An arginine at the edge of a hydrophobic patch was the most distinctive residue of this site, offering a binder both a positive charge and a long stalk to lie against. The target was an ester cyclase from Pseudomonadota, and the binder was a helical miniprotein of 87 residues. All structures and effects on binding described here were computed, and none was tested by experiment.

Target sequence: MNKPNVIPYGHPGFLAAYGAVWSSGDGALLASYFSVDARYVESSYNHSYDGREQIARFSRFMHAFSRDVKIEYVSHCGDTKLFALEWVWSGIATGPIRIDGVIYPASNTRYEIPGVAVCRANEDGEITYHRDYYDLLTLMRQLGIAPSQVE

Starting binder: SAEETEEDREESKRLLAQMIDAADEFVKTKDELAFMELLFLAQLFIQIGSNDDEIKEKVKDALSRVKKKASEDDAKVLKSYIEAVAQ

Computed backbone of the complex, before any changes:
């Protein structure tokens, strides 16, 4: 039923396990949490990642952008088919990042961003959809990036 | 320049191999994640401060191959990384 390295939502330890796999940068283990055709959406960058391969590549990018990456899932609500997770994302921004088409150099600053994920899962407990929401301006301030003025 | 250790030299070689792979992937597919990975690897290489001219030339070559295929704005970013490697 459960894979040895995967704890699905609705079971004790899901929050810790799911946060740990995102924090680890282990793309293969992360991919095992998702269905083959799962969709991951990062709403603040307006990017989507389809399928296990692209989701694993996004995890590698997170760990290229930062060292000491940590994802903590701190609360949750919902059921095994549709649930929401509150999270805190932190790290030290040692790499460059693209925001709204513009590449910013490493700030070399620590950041800590709260946010929410909305997730769906199938009958086997595989995540088929994960969409993150957070305040991009908060991240930009912590990275020392001023928002563009367009007027 | 700071004195380069054998450990630093081996890390520079490992970074170069990874940069070549990322550059090859970008040239073939224009993959955004390959592009951003290349920039990160180049930054790590610059932080080492390699004194090995042969490795530095190969790093600049990998960045230049991507710069040639990148958008105008991204090419400007790569130009600054190439200049930093040359120092």
């Amino acid at each position: 039923m459960n894979k040895p390295n995967v704890i699905p939502y609705g079971h004790p330890g899901f929050l810790a396990a799911y946060g740990a796999v995102w924090s680890s940068g282990d793309g293969a283990l992360l991919a095992s949490y998702f269905s083959v055709d799962a969709r991951y959406v990062e709403s603040s960058y307006n990017h989507s990642y389809d399928g296990r391969e692209q989701i694993a590549r996004f995890s590698r990018f997170m760990h290229a952008f930062s060292r000491d990456v940590k994802i903590e899932y701190v609360s949750h609500c919902g059921d095994t088919k549709l649930f929401a997770l509150e999270w805190v994302w932190s790290g030290i921004a040692t790499g460059p990042i693209r925001i709204d088409g513009v590449i910013y150099p490493a700030s070399n600053t620590r950041y800590e961003i709260p946010g929410v994920a909305v997730c769906r899962a199938n009958e086997d407990g595989e995540i088929t959809y994960h969409r993150d929401y957070y305040d991009l301006l908060t991240l930009m301030r912590q990275l020392g990036i001023a928002p563009s003025q367009v007027e | 320049s700071a004195e380069e250790t054998e450990e630093d030299r081996e890390e520079s070689k490992r970074l170069l191999a990874q940069m070549i792979d990322a550059a090859d992937e970008f040239v073939k597919t224009k993959d955004e994640l390959a592009f951003m990975e290349l920039l990160f690897l180049a930054q790590l290489f610059i932080q080492i401060g390699s004194n090995d001219d042969e490795i530095k030339e190969k790093v600049k070559d990998a960045l230049s191959r991507v710069k040639k295929k990148a958008s105008e704005d991204d090419a400007k970013v790569l130009k600054s990384y190439i200049e930093a490697v040359a120092q």

Helix 2 of the binder supplied most of the starting interface. Its Leu33, Phe35, Met36, Leu39 and Phe40 covered a target surface that included Tyr49, Phe61, Pro96 and Ile103. The target's bordering arginine, Arg98, paired with binder Glu32 and Asp74, while target Arg57 paired with binder Asp31.

## Step 1: Leu33Gly and Asp74Gln

Leu33Gly with Asp74Gln was predicted to weaken binding greatly, and the starting design was kept. Leu33 had rested on target Tyr49, Arg57 and Phe61, and Asp74, in helix 4, had formed a salt bridge with target Arg98. The variant could not be placed reliably, so the loss of hydrophobic bulk and of a complementary charge was only a likely explanation.

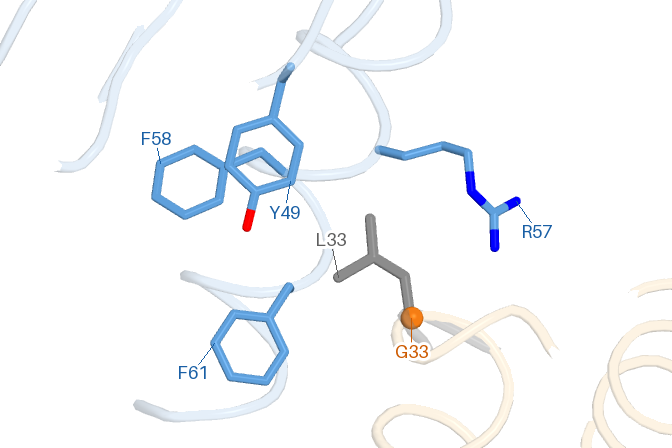
Leu33Gly overlaid on the earlier pose, with the old side chain gray, the new residue orange, and target Tyr49, Arg57, Phe58 and Phe61 blue. Only one of the repeated predictions is pictured each time, with dashes for its possible hydrogen bonds; the discussion ignores those that don't recur across predictions.

## Step 2: Arg9Leu and Leu44Arg

The modelled interaction got much stronger with Arg9Leu and Leu44Arg, and both were carried forward. Leu44 had made no stable contact, whereas Arg44 reached from helix 2 to hydrogen-bond with the backbone of target His63 and Ser66 and lay against Ala64. Position 9, in helix 1, stayed clear of the target. Arginine suits exposed backbone carbonyls, making Arg44 the likelier contributor, though it was not tested alone.

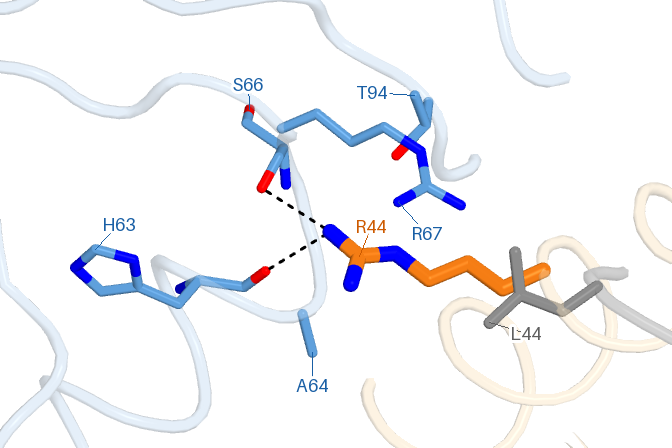
Leu44Arg with target His63, Ala64, Ser66, Arg67 and Thr94.

## Step 3: Glu32Pro and Glu37Asp

Glu32Pro and Glu37Asp left predicted binding sharply reduced from the best design so far. Pro32 gave up the salt bridge to target Arg98, and the shorter Asp37 paired with target Arg57 instead of Arg60. Binder Met36 also lost touch with target Pro96 and Ile97, suggesting that helix 2 sat less snugly.

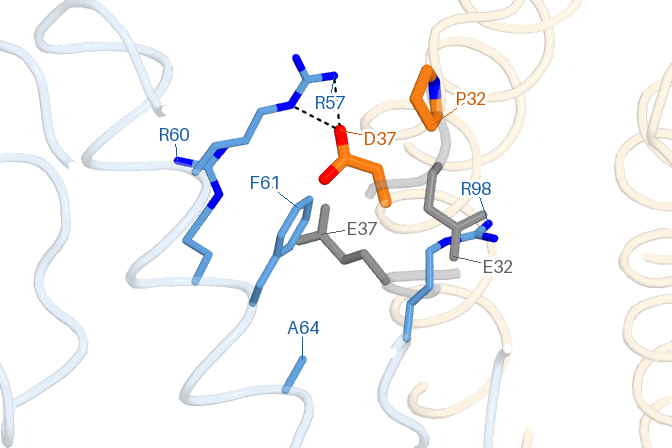
Glu37Asp and Glu32Pro with target Arg57, Arg60, Phe61, Ala64 and Arg98.

## Step 4: Glu32Asn, Ala34Glu and Asp74Gly

Together, Glu32Asn, Ala34Glu and Asp74Gly were predicted to be strongly deleterious. They removed both acidic partners of target Arg98 and enlarged a residue that had only grazed target Arg57. No trustworthy complex emerged, but leaving Arg98 unpaired may have contributed, as may glycine's tendency to loosen a helix.

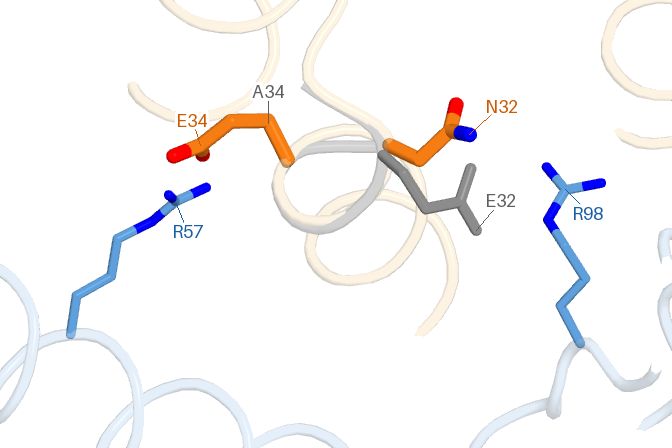
Glu32Asn and Ala34Glu superimposed on the earlier pose, with target Arg57 and Arg98.

## Step 5: Asp31Leu, Phe35Tyr and Phe40Leu

Asp31Leu, Phe35Tyr and Phe40Leu were predicted to impair binding severely. Loop residue 31 traded its salt bridge with target Arg57 for nonpolar contact with Tyr49 and Gln54. Tyr35 only brushed target Ile103, and Leu40 kept the old ring's neighbours except target Phe65. Binder Leu39 also came away from target Pro96 and Ile103, so poorer coverage of that patch was a plausible cause.

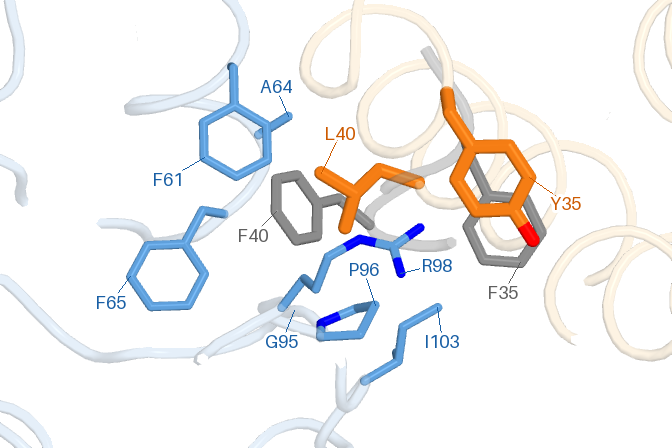
Phe40Leu and Phe35Tyr with target Phe61, Ala64, Phe65, Gly95, Pro96, Arg98 and Ile103.

## Step 6: Arg44Leu, Val77Phe and Tyr81Lys

With Arg44Leu, Val77Phe and Tyr81Lys, the modelled interaction got far weaker. The binder's placement became uncertain, but a leucine side chain could not have kept Arg44's hydrogen bonds. In helix 4, Val77 had touched target Ile103 and Tyr81 had skimmed Pro96, so added bulk and charge near that hydrophobic surface may also have hurt.

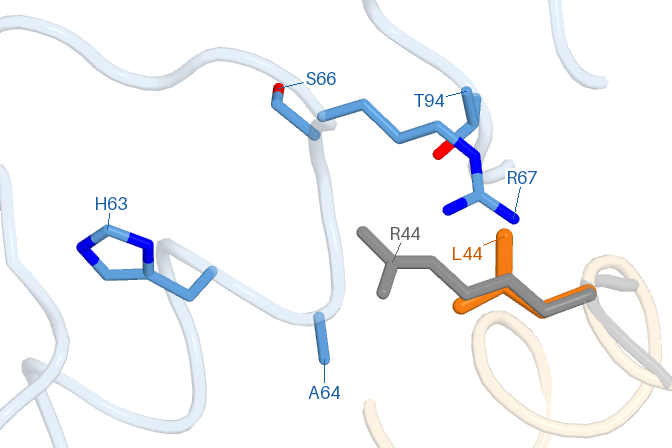
Arg44Leu laid over the earlier pose, with target His63, Ala64, Ser66, Arg67 and Thr94.

## Step 7: Glu3Ala, Glu32Asp and Arg44Tyr

Predicted binding was greatly reduced by Glu3Ala, Glu32Asp and Arg44Tyr. Position 3 lay outside the interface, and Asp32 preserved the salt bridge to target Arg98. Tyr44, however, made no lasting contact where arginine had bonded to the target backbone. That loss was the leading suspect, although binder Met36 also parted from target Phe61.

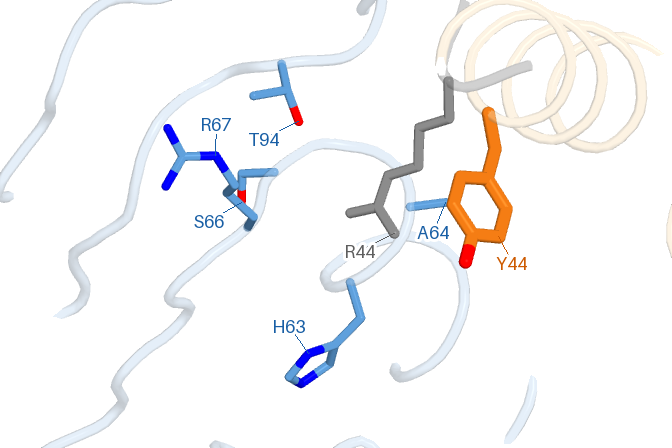
Arg44Tyr with target His63, Ala64, Ser66, Arg67 and Thr94.

## Step 8: Phe35Ile and Met36Lys

The pair Phe35Ile and Met36Lys was predicted to be highly deleterious. Met36 had filled the centre of the site, among target Phe61, Pro96, Ile97, Arg98 and Ile103, with Phe35 also on Ile103. The variant gave no dependable binding geometry. A lysine there would probably bury a positive charge among nonpolar groups and beside an arginine.

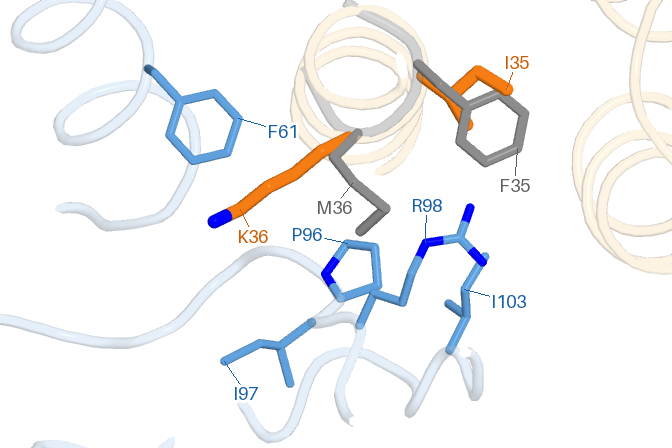
Met36Lys and Phe35Ile overlaid on the earlier pose, with target Phe61, Pro96, Ile97, Arg98 and Ile103.

## Step 9: Leu33Gln and Phe40Leu

Leu33Gln and Phe40Leu were predicted to weaken binding. Gln33 still met target Tyr49 and Phe61 but no longer His47 or Arg57, and Leu40 again fell short of target Phe65. Binder Arg44 also lost its bond to target His63. A polar amide probably suited the aromatic surroundings of position 33 less well than leucine, though the two mutations were not separated.

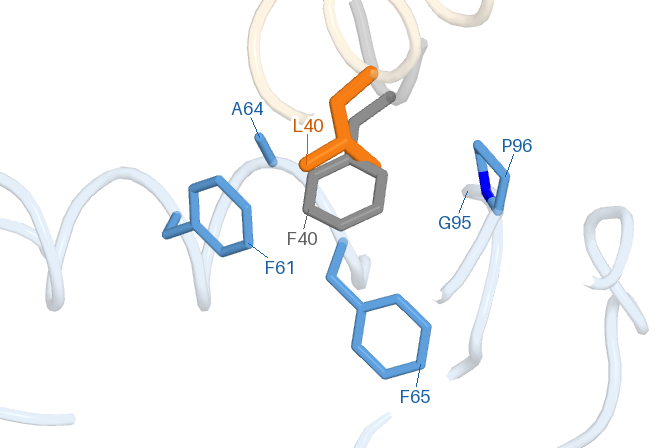
Phe40Leu with target Phe61, Ala64, Phe65, Gly95 and Pro96.

## Step 10: Glu32Thr, Leu41Asn and Asp74Tyr

The modelled interaction got much weaker after Glu32Thr, Leu41Asn and Asp74Tyr. Tyr74 hydrogen-bonded to target Arg98 and the Gly101 backbone and leaned on Ile103, but both salt bridges to Arg98 were gone. Asn41 lost a faint contact with target Ala64, and binder Arg44 let go of the target backbone. The new contacts apparently could not offset these losses.

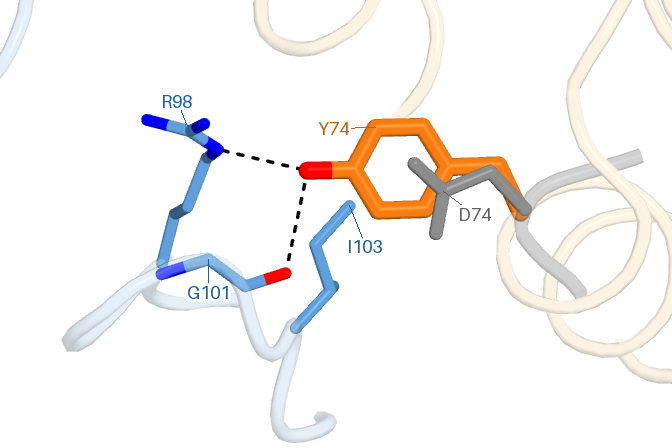
Asp74Tyr with target Arg98, Gly101 and Ile103.

## Step 11: Glu32Gln and Leu33Glu

Glu32Gln with Leu33Glu was predicted to impair binding. Gln32 held target Arg98 by a hydrogen bond in place of the salt bridge. Glu33 gained a bond from its backbone to target Arg57 but left His47 and Tyr49, and binder Met36, Leu39 and Phe40 each lost some packing. As in step 9, a polar residue seemed a poor substitute for Leu33.

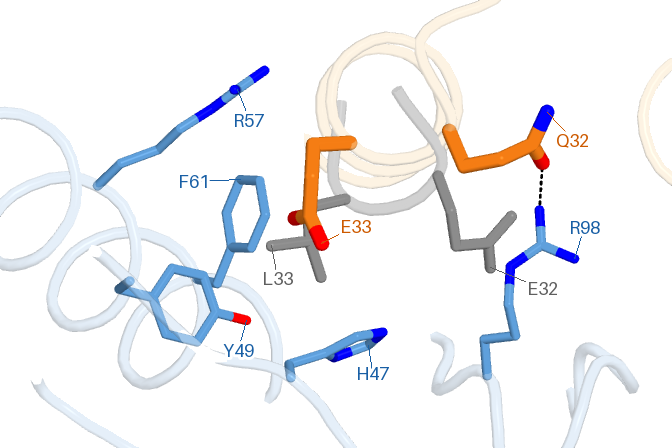
Leu33Glu and Glu32Gln with target His47, Tyr49, Arg57, Phe61 and Arg98.

## Step 12: Glu32Tyr and Phe40Met

Predicted binding was essentially unchanged by Glu32Tyr and Phe40Met, so the step 2 variant remained the best design so far. Met40 covered nearly the same surface as phenylalanine, missing only target Gly95. Tyr32 hardly reached target Arg98, which suggested that the Glu32 salt bridge was dispensable, at least with binder Asp74 present.

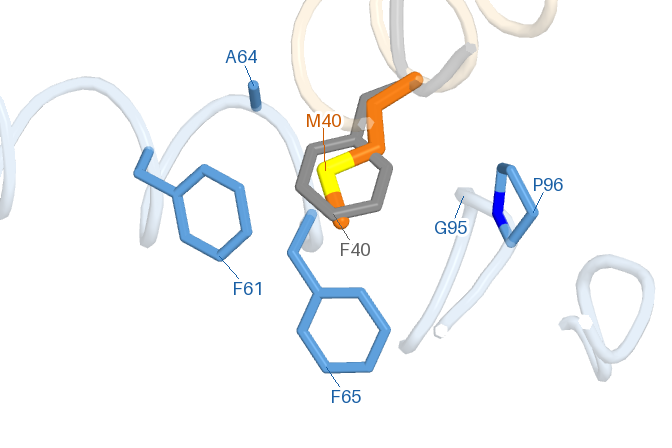
Phe40Met with target Phe61, Ala64, Phe65, Gly95 and Pro96.

## Step 13: Gln43Ser and Ile48Leu

Gln43Ser and Ile48Leu, both in helix 2, were predicted to be beneficial and were kept. Gln43 had rested on target Ala106, whereas Ser43 hydrogen-bonded to the target backbone at Thr94. Binder Arg44 exchanged its packing on target Ala64 for a bond to that residue's backbone. Position 48 made no persistent contact in either form, so the added hydrogen bonds offered the simplest explanation.

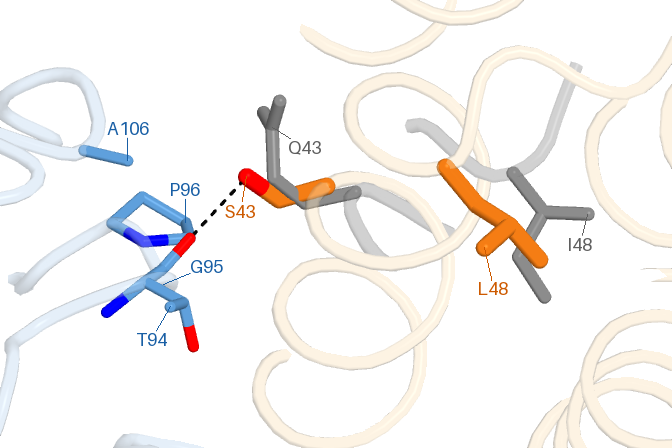
Gln43Ser and Ile48Leu with target Thr94, Gly95, Pro96 and Ala106.

## Step 14: Glu10Ala, Phe40Gly and Glu57Arg

The binder mutations Glu10Ala, Phe40Gly and Glu57Arg were predicted to strengthen binding, and all entered the best design so far. Gly40 surrendered the ring's broad contact and merely skimmed target Ala64, Gly95 and Pro96. Binder positions 10 and 57 stayed off the interface. Elsewhere, binder Asp21 and Glu25 engaged target Arg57, while Asp31 switched from it to target Gln54. Removing the ring may have let the binder resettle, but the contacts did not clearly explain the gain.

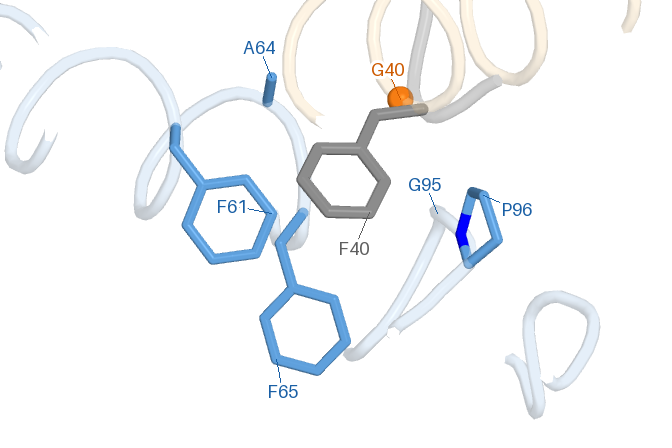
Phe40Gly with target Phe61, Ala64, Phe65, Gly95 and Pro96.

## Step 15: Phe35Tyr and Arg44Asn

Phe35Tyr and Arg44Asn were predicted to be neutral and were not adopted. Tyr35 sat more fully on target Ile103. Asn44 replaced the bonds to target His63 and Ser66 with bonds to Thr94 and the Ala64 backbone. Unlike leucine and tyrosine, it kept this position hydrogen-bonded to the target, which may have mattered more than charge.

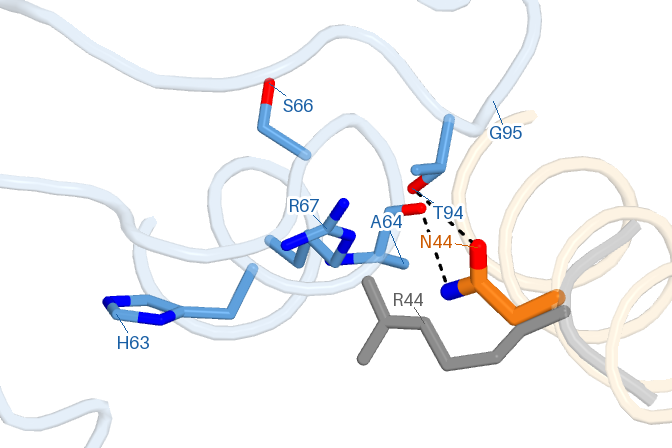
Arg44Asn with target His63, Ala64, Ser66, Arg67, Thr94 and Gly95.

## Step 16: Ala2Arg and Glu7Ala

Ala2Arg and Glu7Ala left predicted binding about the same and were set aside. Both lay near the binder's N terminus, and neither engaged the target before or after mutation.

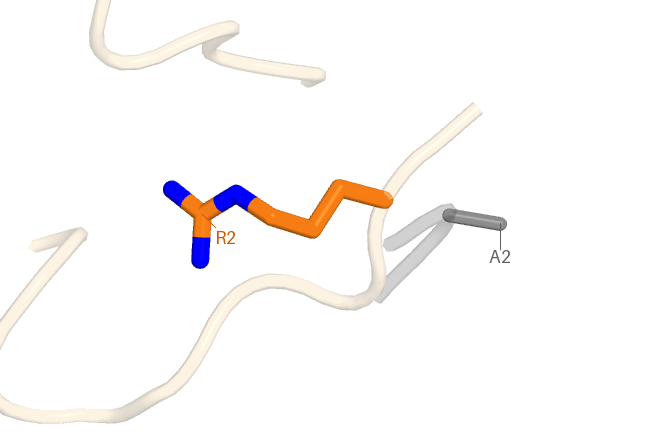
Ala2Arg, with no target residue near enough to be drawn.

## Step 17: Asp21Tyr and Phe35Arg

Predicted binding was reduced with Asp21Tyr and Phe35Arg. In helix 1, Tyr21 lay against target Arg60 instead of forming a salt bridge with Arg57, while Arg35 brought a positive charge close to target Arg98. Repulsion there was a plausible cost. The lost bridge was harder to judge, since target Arg57 also lost binder Glu37 but paired with Glu25 and Asp31.

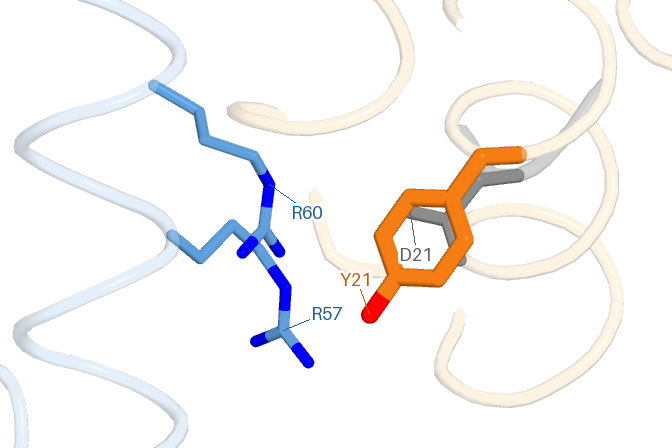
Asp21Tyr with target Arg57 and Arg60.

## Step 18: Glu25Asn and Phe35Asp

Glu25Asn and Phe35Asp were predicted to be deleterious and were dropped. Asn25 stayed against target Arg57, and Asp35 formed a salt bridge with target Arg98, which phenylalanine had only brushed. However, binder Ser43 and Gln47 lost their bonds to the target Thr94 backbone, and Asp31 lost its bond to target Gln54. The extra charge pair apparently did not repay those losses.

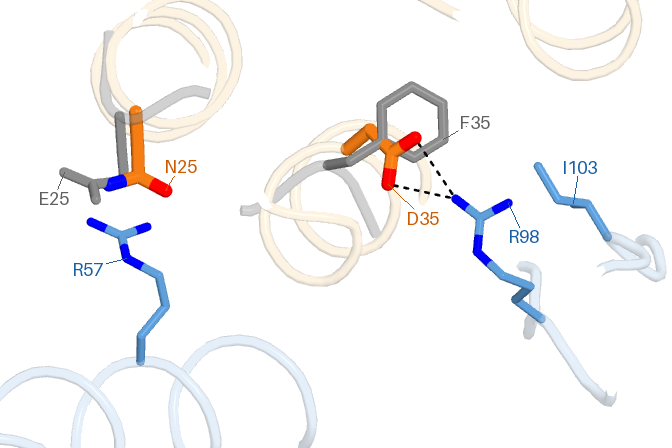
Glu25Asn and Phe35Asp with target Arg57, Arg98 and Ile103.

## What the predictions favored

The best design overall came from step 14 and was predicted to bind far more strongly than the start. It carried Arg9Leu, Glu10Ala, Phe40Gly, Gln43Ser, Leu44Arg, Ile48Leu and Glu57Arg.

Final binder: SAEETEEDLAESKRLLAQMIDAADEFVKTKDELAFMELLGLASRFIQLGSNDDEIKRKVKDALSRVKKKASEDDAKVLKSYIEAVAQ

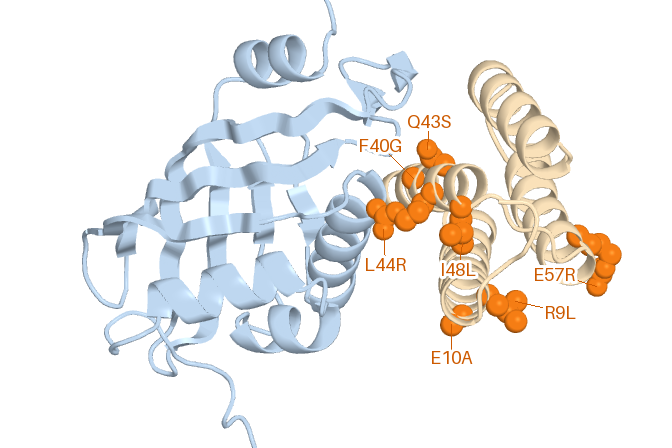
The final complex, with the target pale blue, the binder pale orange and side chains that differ from the start as orange spheres.

Because mutations always came in groups, preferences at single positions were inferences. The predictions favored a hydrophobic centre on helix 2: Leu33 against target Tyr49 and Phe61, and Met36 and Leu39 over target Pro96 and Ile103, supported by Val77 from helix 4. Binder position 40 did not need a large side chain.

Around that centre, they favored hydrogen bonds to the target backbone, from serine at binder position 43, arginine or asparagine at 44, and glutamine at 47. They also favored acids facing the target's arginines: Asp21 and Glu37 toward Arg57 and Arg60, and Asp74, with the more replaceable Glu32, toward Arg98.

The changes to avoid, as modelled, were glycine or polar residues at binder position 33, lysine at 36, either charge at 35, leucine or tyrosine at 44, and removal of both acidic partners of target Arg98.